# Designing an antibody Fv against a translation initiation inhibitor

The target is a translation initiation inhibitor: MKREIIRVEPLSNWLERFKAPTSVVTRHGDTIYVSGLPPFDPVTGEVVHAPLERQTELVLEQLKLCVETAGSSLDNMLKCNVYCTSVEQFATVNAIYARYFPKDPLARIFVCVPAWPGHFDIEIDCIAAV

The starting Fv, its heavy (H:) and light (L:) chains each numbered sequentially, is: VH: EVQLVESGGGLVQPKGSLKLSCAASGFTFSDDSMNWVRQAPGKGLEWVARIKRKYDNYVTYYADSVKDRFTISRDDSQSMLYLQMNNLKTEDTAMYYCVRSDFIYWGQGTSVTVSS VL: DIQMTQSPASLSASVGETVTITCRASGNIHKVLAWFQQKQGKSPQLLVYNANRLLDGVPSRFSGSGSGTQYSLKINSLQPEDFGSYYCQHFYEYPWTFGGGTKLEIK

Co-folded model of the target and the binder:
């Protein structure tokens, strides 16, 4: 069985502007894999730089859109990887993240990376069940 | 509260020049791209120009109708957006709106009339 | 350049009616489309973005739909405050063109 590519508009179009060799969502059997994406302005697709709270909300809303488009939901997510640029961001990110996963939280890692090829502070990817 | 206040409109003769200003407050201006949109009397909306923020190297974009005649610029230290309009034509007669990156916040507009 | 063809140019309707305004793009804009309302003498106001996402505070009687090149704004149960002009705009590629507008008038 080959992996299925699931486009999630407008995110798939915005990701193509970066010319990265990346699909927004792939599916194999009952498992959905969602890419980490920059925090896009939801009207224009411009990457949002600050504040961190807004970036965190945007990337979580993008995950929700992706899993729902693929036939899943927040409740069926299994694992998140959270990437930020500083350990000082941990408390702020967690406060917002907890609003999306208030009960029985996912398997998760939180790590810091030096930077992306853009000016933003957070990406989150996930694995979900159908 | 987010505010965008345009100024500098007025009556100008064809082939003349005019510089519009937009004072921004209530948000971190340097974090946002900015736009000009215009509306001729009794007509529809036309996007005119956009300038991106410093992180995007202040890249600019223009509508074909104004390219090479209009120059969009910004001063982040004073939270000001500008539109330098040269070689004006009667078809440039319009209300000119300052518009934030998200297109949610618009100014009240400043009127430009190009007439002999 | 992608051109937006908006129809109808004008529309008369009564309070309580349901109306639909359409925009057709000259190329695929991948749902990167917004709808604006403009009342006489006022600045435009964003209603819908990404084709079908309602801005917070916009009444639920407004809804957007479409994909590819065909997009619509539907207004259920028209209210007196809904009369004015409506514009679509795409944000897919520069220039970010508007549709020609629809003037919605009370019958």
């Amino acid at each position: 069985m080959k992996r299925e590519i699931i486009r999630v508009e407008p995110l798939s179009n915005w990701l193509e502007r970066f010319k990265a060799p990346t699909s927004v969502v792939t599916r194999h059997g009952d498992t959905i894999y969602v890419s980490g994406l920059p925090p896009f302005d939801p009207v224009t697709g411009e990457v949002v730089h600050a504040p961190l709270e807004r970036q965190t909300e945007l990337v979580l809303e993008q995950l929700k859109l992706c899993v729902e488009t693929a036939g899943s939901s927040l409740d069926n997510m299994l694992k998140c990887n959270v990437y930020c640029t500083s350990v000082e961001q941990f408390a702020t990110v967690n406060a917002i993240y907890a609003r999306y996963f208030p009960k029985d939280p996912l398997a998760r890692i939180f790590v810091c990376v030096p930077a992306w090829p853009g000016h933003f502070d957070i990406e989150i990817d996930c694995i979900a069940a159908v | 509260e987010v505010q965008l206040v345009e100024s500098g409109g007025g009556l100008v003769q064809p082939k003349g020049s005019l510089k519009l200003s937009c004072a921004a407050s209530g948000f971190t201006f340097s974090d946002d791209s900015m736009n000009w949109v215009r509306q001729a009397p009794g007509k529809g909306l036309e996007w005119v120009a956009r300038i991106k923020r410093k992180y995007d190297n202040y890249v600019t974009y223009y509508a074909d109708s104004v390219k090479d005649r209009f120059t969009i610029s910004r001063d982040d230290s004073q939270s000001m957006l500008y539109l330098q309009m040269n070689n004006l034509k009667t078809e440039d007669t319009a209300m000119y709106y300052c518009v934030r990156s998200d297109f949610i916040y618009w100014g009240q507009g400043t009127s430009v009339t190009v007439s002999s | 350049d992608i051109q937006m063809t908006q129809s109808p140019a004008s529309l008369s309707a009564s309070v309580g009616e349901t109306v639909t305004i359409t925009c057709r793009a000259s190329g695929n804009i991948h749902k990167v489309l917004a709808w604006f309302q403009q009342k006489q003498g006022k600045s435009p106001q964003l209603l819908v973005y990404n084709a079908n996402r309602l801005l917070d505070g916009v009444p639920s009687r407004f809804s957007g739909s479409g994909s590819g090149t065909q997009y619509s704004l539907k207004i259920n149960s028209l209210q007196p405050e809904d009369f004015g002009s409506y514009y679509c705009q795409h944000f897919y590629e520069y220039p970010w063109t508007f549709g020609g507008g629809t003037k919605l008038e009370i019958k």

All structures and binding effects described here are predicted by computation, and none has been measured.

## Heavy-chain loops and the light-chain framework

The first step edits H:Tyr55 to Trp, and predicted affinity is about the same. In CDR-H2, the tyrosine packs against the target's His49 and His119, and tryptophan keeps both partners. Elsewhere, H:Arg53 gains packing against target Glu46 and H:Phe103 against target Thr44, with no net benefit. Either aromatic ring seems able to cover the histidines. The edit is not kept, so the starting Fv remains the best design so far.

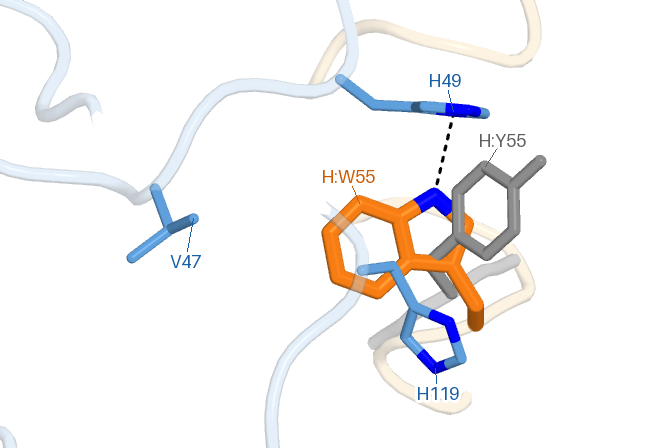
H:Tyr55 to Trp is shown with the old side chain in gray, the new one in orange, and target Val47, His49 and His119 in blue. The close-ups each come from a single predicted structure, whose polar contacts are dashed; some don't hold up in repeat predictions, and the text doesn't count them.

Editing L:Tyr49 to Glu is predicted to destabilize the complex greatly. Although it belongs to the framework, this tyrosine rests on the target's Pro42 and Val43. The glutamate variant cannot be placed with confidence, so its contacts are unknown. A likely explanation is that a charged group, costly to strip of water, is a poor substitute for a ring on a nonpolar surface. Tyrosine stays.

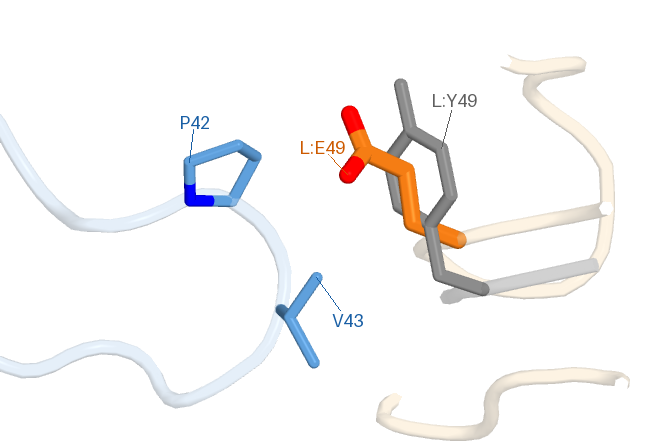
L:Tyr49 to Glu is shown beside target Pro42 and Val43.

With L:Tyr49 to Arg, predicted affinity is also much lower, and no reliable binding arrangement emerges. Since both charges fare badly, the sign of the charge is probably not the issue. The shared loss is the flat ring against target Pro42 and Val43, and this edit is dropped too.

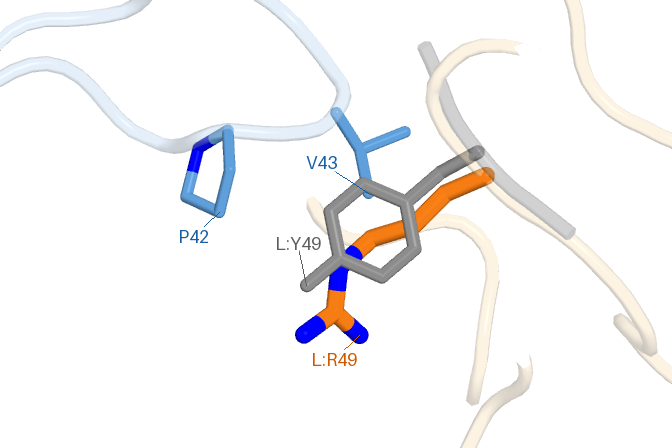
L:Tyr49 to Arg appears with target Pro42 and Val43.

The next step, H:Asp102 to Tyr, sharply lowers predicted affinity and is discarded. This CDR-H3 aspartate only grazes the target's Asp41 and Val43, and the variant's placement is uncertain. Such faint contacts do not explain so large a loss.

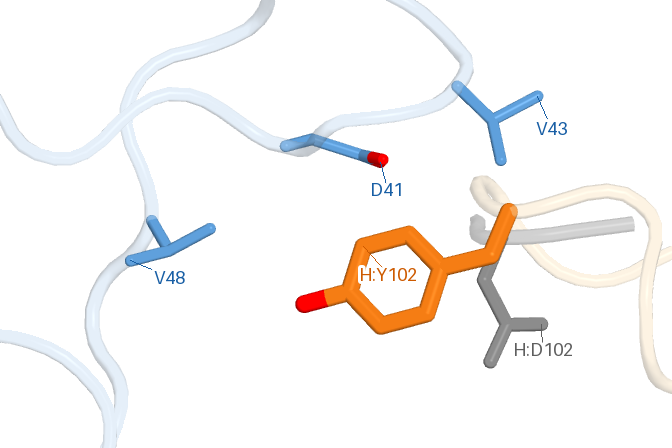
H:Asp102 to Tyr is drawn with target Asp41, Val43 and Val48.

H:Asp102 to Leu is likewise predicted to destabilize the complex severely, leaving no trustworthy model of the contacts. Neither an aromatic nor an aliphatic side chain replaces the aspartate, which may help shape its own loop or occupy a site with little room. It is retained: a residue with little target contact is not necessarily free to change.

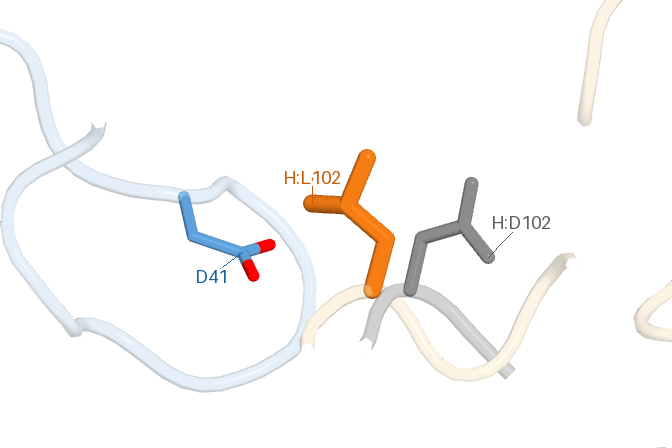
H:Asp102 to Leu is shown near target Asp41.

Changing H:Ser33 to Ala leaves predicted affinity essentially unchanged. The CDR-H1 serine forms a hydrogen bond with target Glu46, whereas alanine has no steady target contact. A close approach between the negative charges of H:Asp56 and target Glu46 also disappears. The hydrogen bond may be worth little, or reduced repulsion may offset its loss. The best design so far keeps serine.

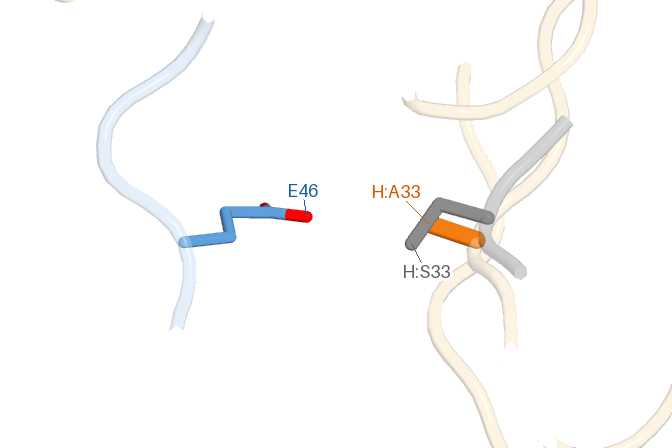
H:Ser33 to Ala is shown with target Glu46.

For H:Tyr55 to Arg, predicted affinity is lower, and the edit is set aside. What replaces the tyrosine's packing on target His49 and His119 is unclear, because the variant has no dependable bound structure. Given that tryptophan is tolerated, the histidines seem to prefer a broad ring to a flexible, charged chain.

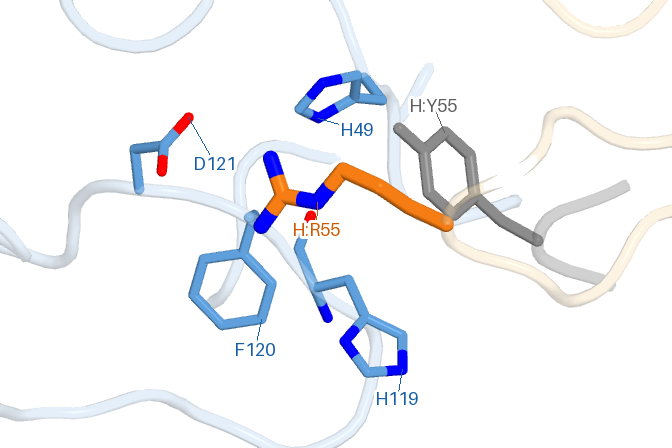
H:Tyr55 to Arg appears among target His49, His119, Phe120 and Asp121.

## Around target Thr44, Glu46 and Glu9

L:Trp96 to Leu brings a large drop in predicted affinity. The CDR-L3 tryptophan lies against target Thr44, while the leucine variant cannot be positioned reliably. The smaller side chain may fail to fill this space, or may disturb the nearby junction of the heavy and light chains. Tryptophan remains.

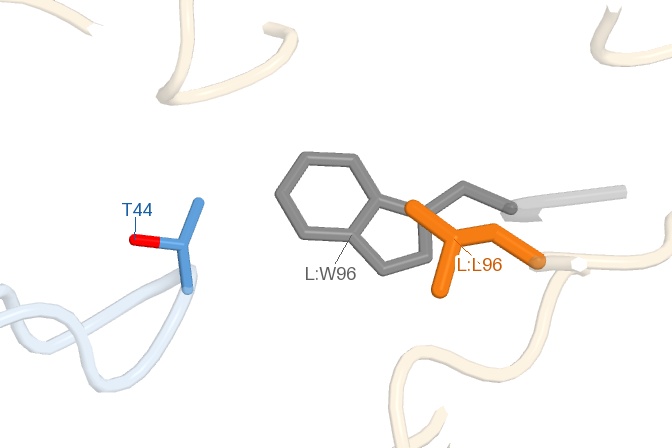
L:Trp96 to Leu is drawn beside target Thr44.

Editing H:Ser33 to Gly is predicted to destabilize the complex strongly, and no convincing bound arrangement results. Losing the hydrogen bond to target Glu46 is unlikely to be the whole reason, since alanine loses it too. Glycine also removes the beta carbon, which could leave a cavity or loosen the backbone. The edit is not adopted.

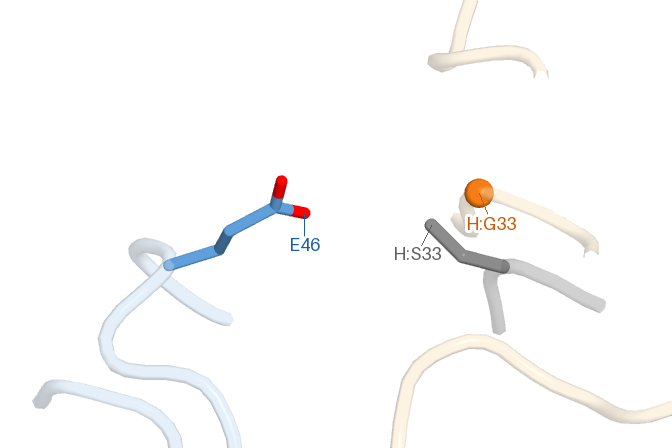
H:Ser33 to Gly appears next to target Glu46.

L:Lys31 to Arg makes no appreciable difference to predicted affinity. Both side chains make only glancing contact from CDR-L1 with target Glu9. Exchanging one long, positive residue for another adds no interaction here, so lysine stays.

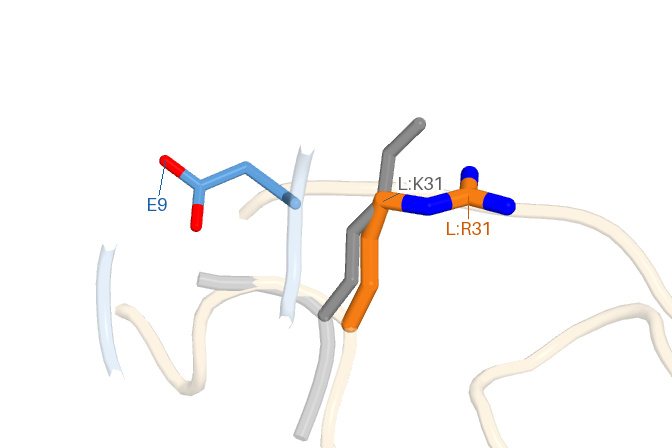
L:Lys31 to Arg is shown with target Glu9.

Predicted affinity falls when the edit is H:Phe103 to Met. The CDR-H3 phenylalanine only brushes target Thr44, and the methionine variant's contacts cannot be assigned with confidence. Direct contact explains little, though the rigid ring may support neighboring binder residues. Phenylalanine is kept.

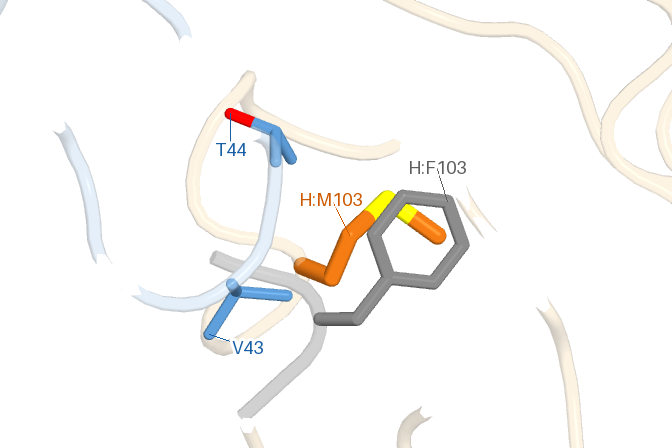
H:Phe103 to Met is drawn with target Val43 and Thr44.

H:Ser33 to His is predicted to destabilize the complex and is rejected. With no secure model, it is unknown whether histidine could take over the hydrogen bond to target Glu46. Taken together, the edits here suggest a size preference: serine and alanine fit, glycine offers too little, and histidine is probably too bulky.

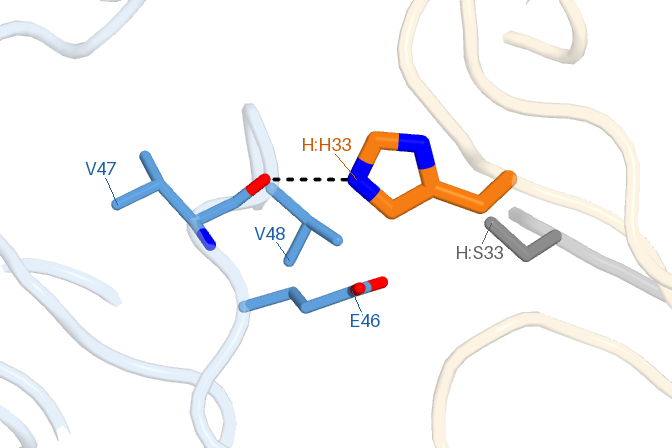
H:Ser33 to His is shown alongside target Glu46, Val47 and Val48.

## The target stretch from Pro42 to Ala50

After L:Tyr49 to Asp, predicted affinity is far lower, and the binding geometry is unresolved. Short, charged aspartate is unlikely to cover target Pro42 and Val43 as the ring does. This agrees with the glutamate and arginine results, although none of them separates the cost of adding charge from that of losing the ring. Tyrosine again stays.

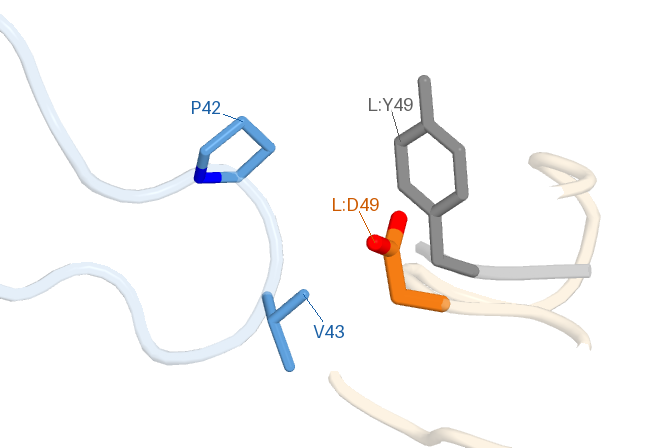
L:Tyr49 to Asp appears beside target Pro42 and Val43.

Editing H:Asp31 to Pro is predicted to stabilize the complex. The CDR-H1 aspartate scarcely reaches target His49 and Ala50, whereas proline packs against Ala50. H:Arg53 also gains packing on target Glu46, while the backbone hydrogen bond from L:Phe91 to target Arg17 is lost. Proline's nonpolar ring plausibly suits the alanine methyl group better than a carboxylate does, and it may also stiffen the loop. This variant becomes the best design so far, and the edit is carried forward.

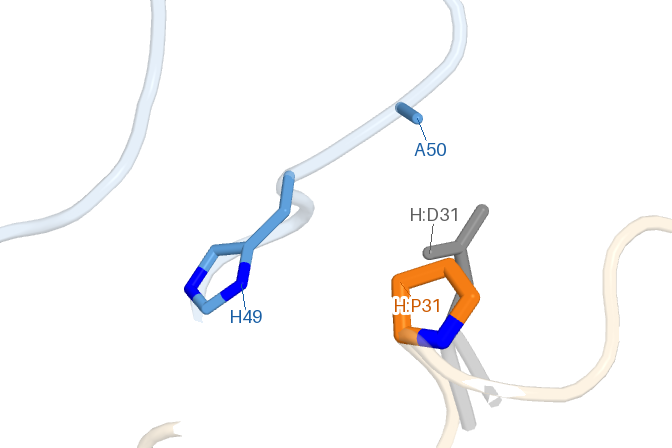
H:Asp31 to Pro is shown with target His49 and Ala50.

On that background, H:Tyr55 to Ala lowers predicted affinity. The tyrosine here lies against target His49, Gly118 and His119 and hydrogen-bonds to the backbone of Pro117. Alanine retains only a faint contact with His119. The network around target Glu46 also shifts: H:Ser33 loses its hydrogen bond and H:Arg53 its packing and salt bridge, while L:Tyr94 gains a hydrogen bond and L:Trp96 gains packing. These gains apparently do not compensate. The result supports the value of an aromatic ring here, and tyrosine is retained.

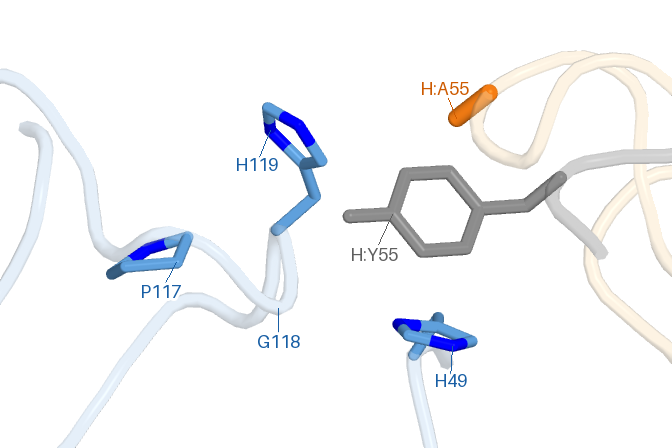
H:Tyr55 to Ala is drawn among target His49, Pro117, Gly118 and His119.

## CDR-L3 and the target helix

With L:Tyr92 to Val, predicted affinity is higher. The tyrosine packs against target Asn13 and Arg17 and makes a backbone hydrogen bond to Arg17, while valine only skims both. However, L:Val32 now packs against target Trp14, and L:Phe91 regains its backbone hydrogen bond to Arg17. Across the interface, H:Arg53 loses its hydrogen bond and packing with target His49. The smaller side chain may let its neighbors settle against the helix, so the benefit appears indirect. The edit joins H:Pro31 in the best design so far.

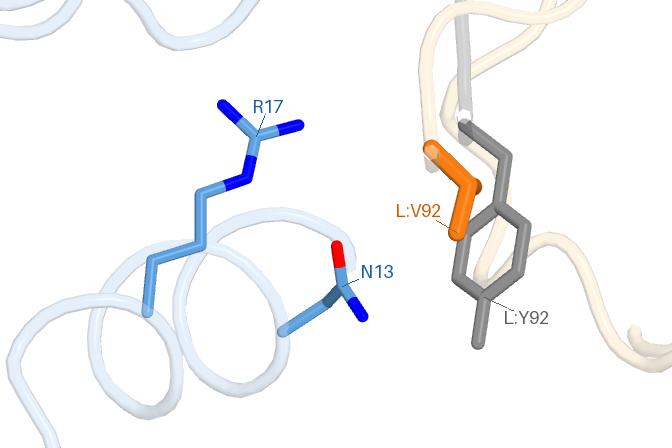
L:Tyr92 to Val appears with target Asn13 and Arg17.

L:Phe91 to Tyr is predicted to destabilize the complex greatly. The phenylalanine ring sits against target Val43 and Thr44 while its backbone bonds to target Arg17. The tyrosine variant yields no reliable placement. Because the only addition is a hydroxyl, the ring tip probably lies where there is neither room nor a partner for a polar group. Phenylalanine is kept.

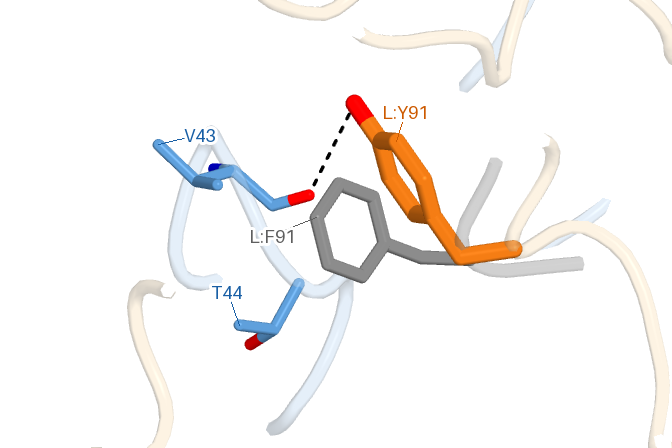
L:Phe91 to Tyr is shown beside target Val43 and Thr44.

## The whole interface

The best design overall combines H:Asp31 to Pro with L:Tyr92 to Val. Its predicted affinity is much higher than that of the starting Fv, and its interface is modelled with moderate confidence.

Its sequence is: VH: EVQLVESGGGLVQPKGSLKLSCAASGFTFSPDSMNWVRQAPGKGLEWVARIKRKYDNYVTYYADSVKDRFTISRDDSQSMLYLQMNNLKTEDTAMYYCVRSDFIYWGQGTSVTVSS VL: DIQMTQSPASLSASVGETVTITCRASGNIHKVLAWFQQKQGKSPQLLVYNANRLLDGVPSRFSGSGSGTQYSLKINSLQPEDFGSYYCQHFVEYPWTFGGGTKLEIK

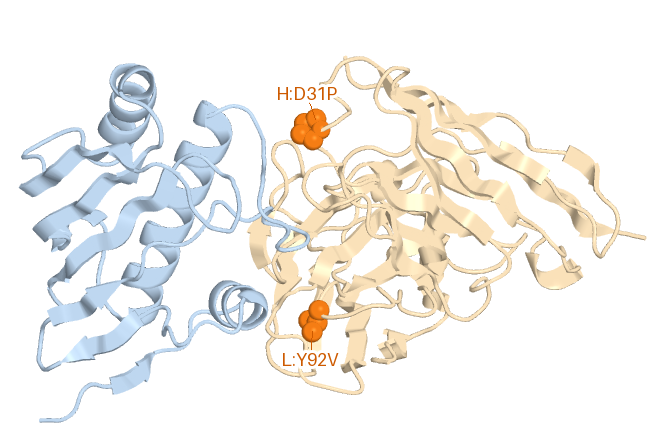
The whole final complex shows the target in pale blue and the binder in pale orange, with the changed side chains, H:Pro31 and L:Val92, as orange spheres.

The predictions favor aromatic cover for the target's Pro42, Val43 and Thr44, supplied by L:Tyr49, L:Phe91, L:Trp96 and H:Phe103. They also favor a ring at H:55, either tyrosine or tryptophan, facing target His119. In the final model, target Glu46 forms salt bridges with H:Arg50, H:Lys52 and H:Arg53, with the like-charged H:Asp56 close by, although no edit tests these residues. Beside them, H:33 is best kept small, as serine or alanine.

At the edges, the predictions favor proline at H:31, which in the final model rests against target His49, and compact valine at L:92. L:His30, L:Lys31 and L:Val32 then line the target's Glu9, Pro10, Asn13 and Trp14. The predictions argue against charge at L:49, a hydroxyl on the L:91 ring, glycine or histidine at H:33, bulky hydrophobic replacements for H:Asp102, and giving up the rings at H:55, H:103 or L:96.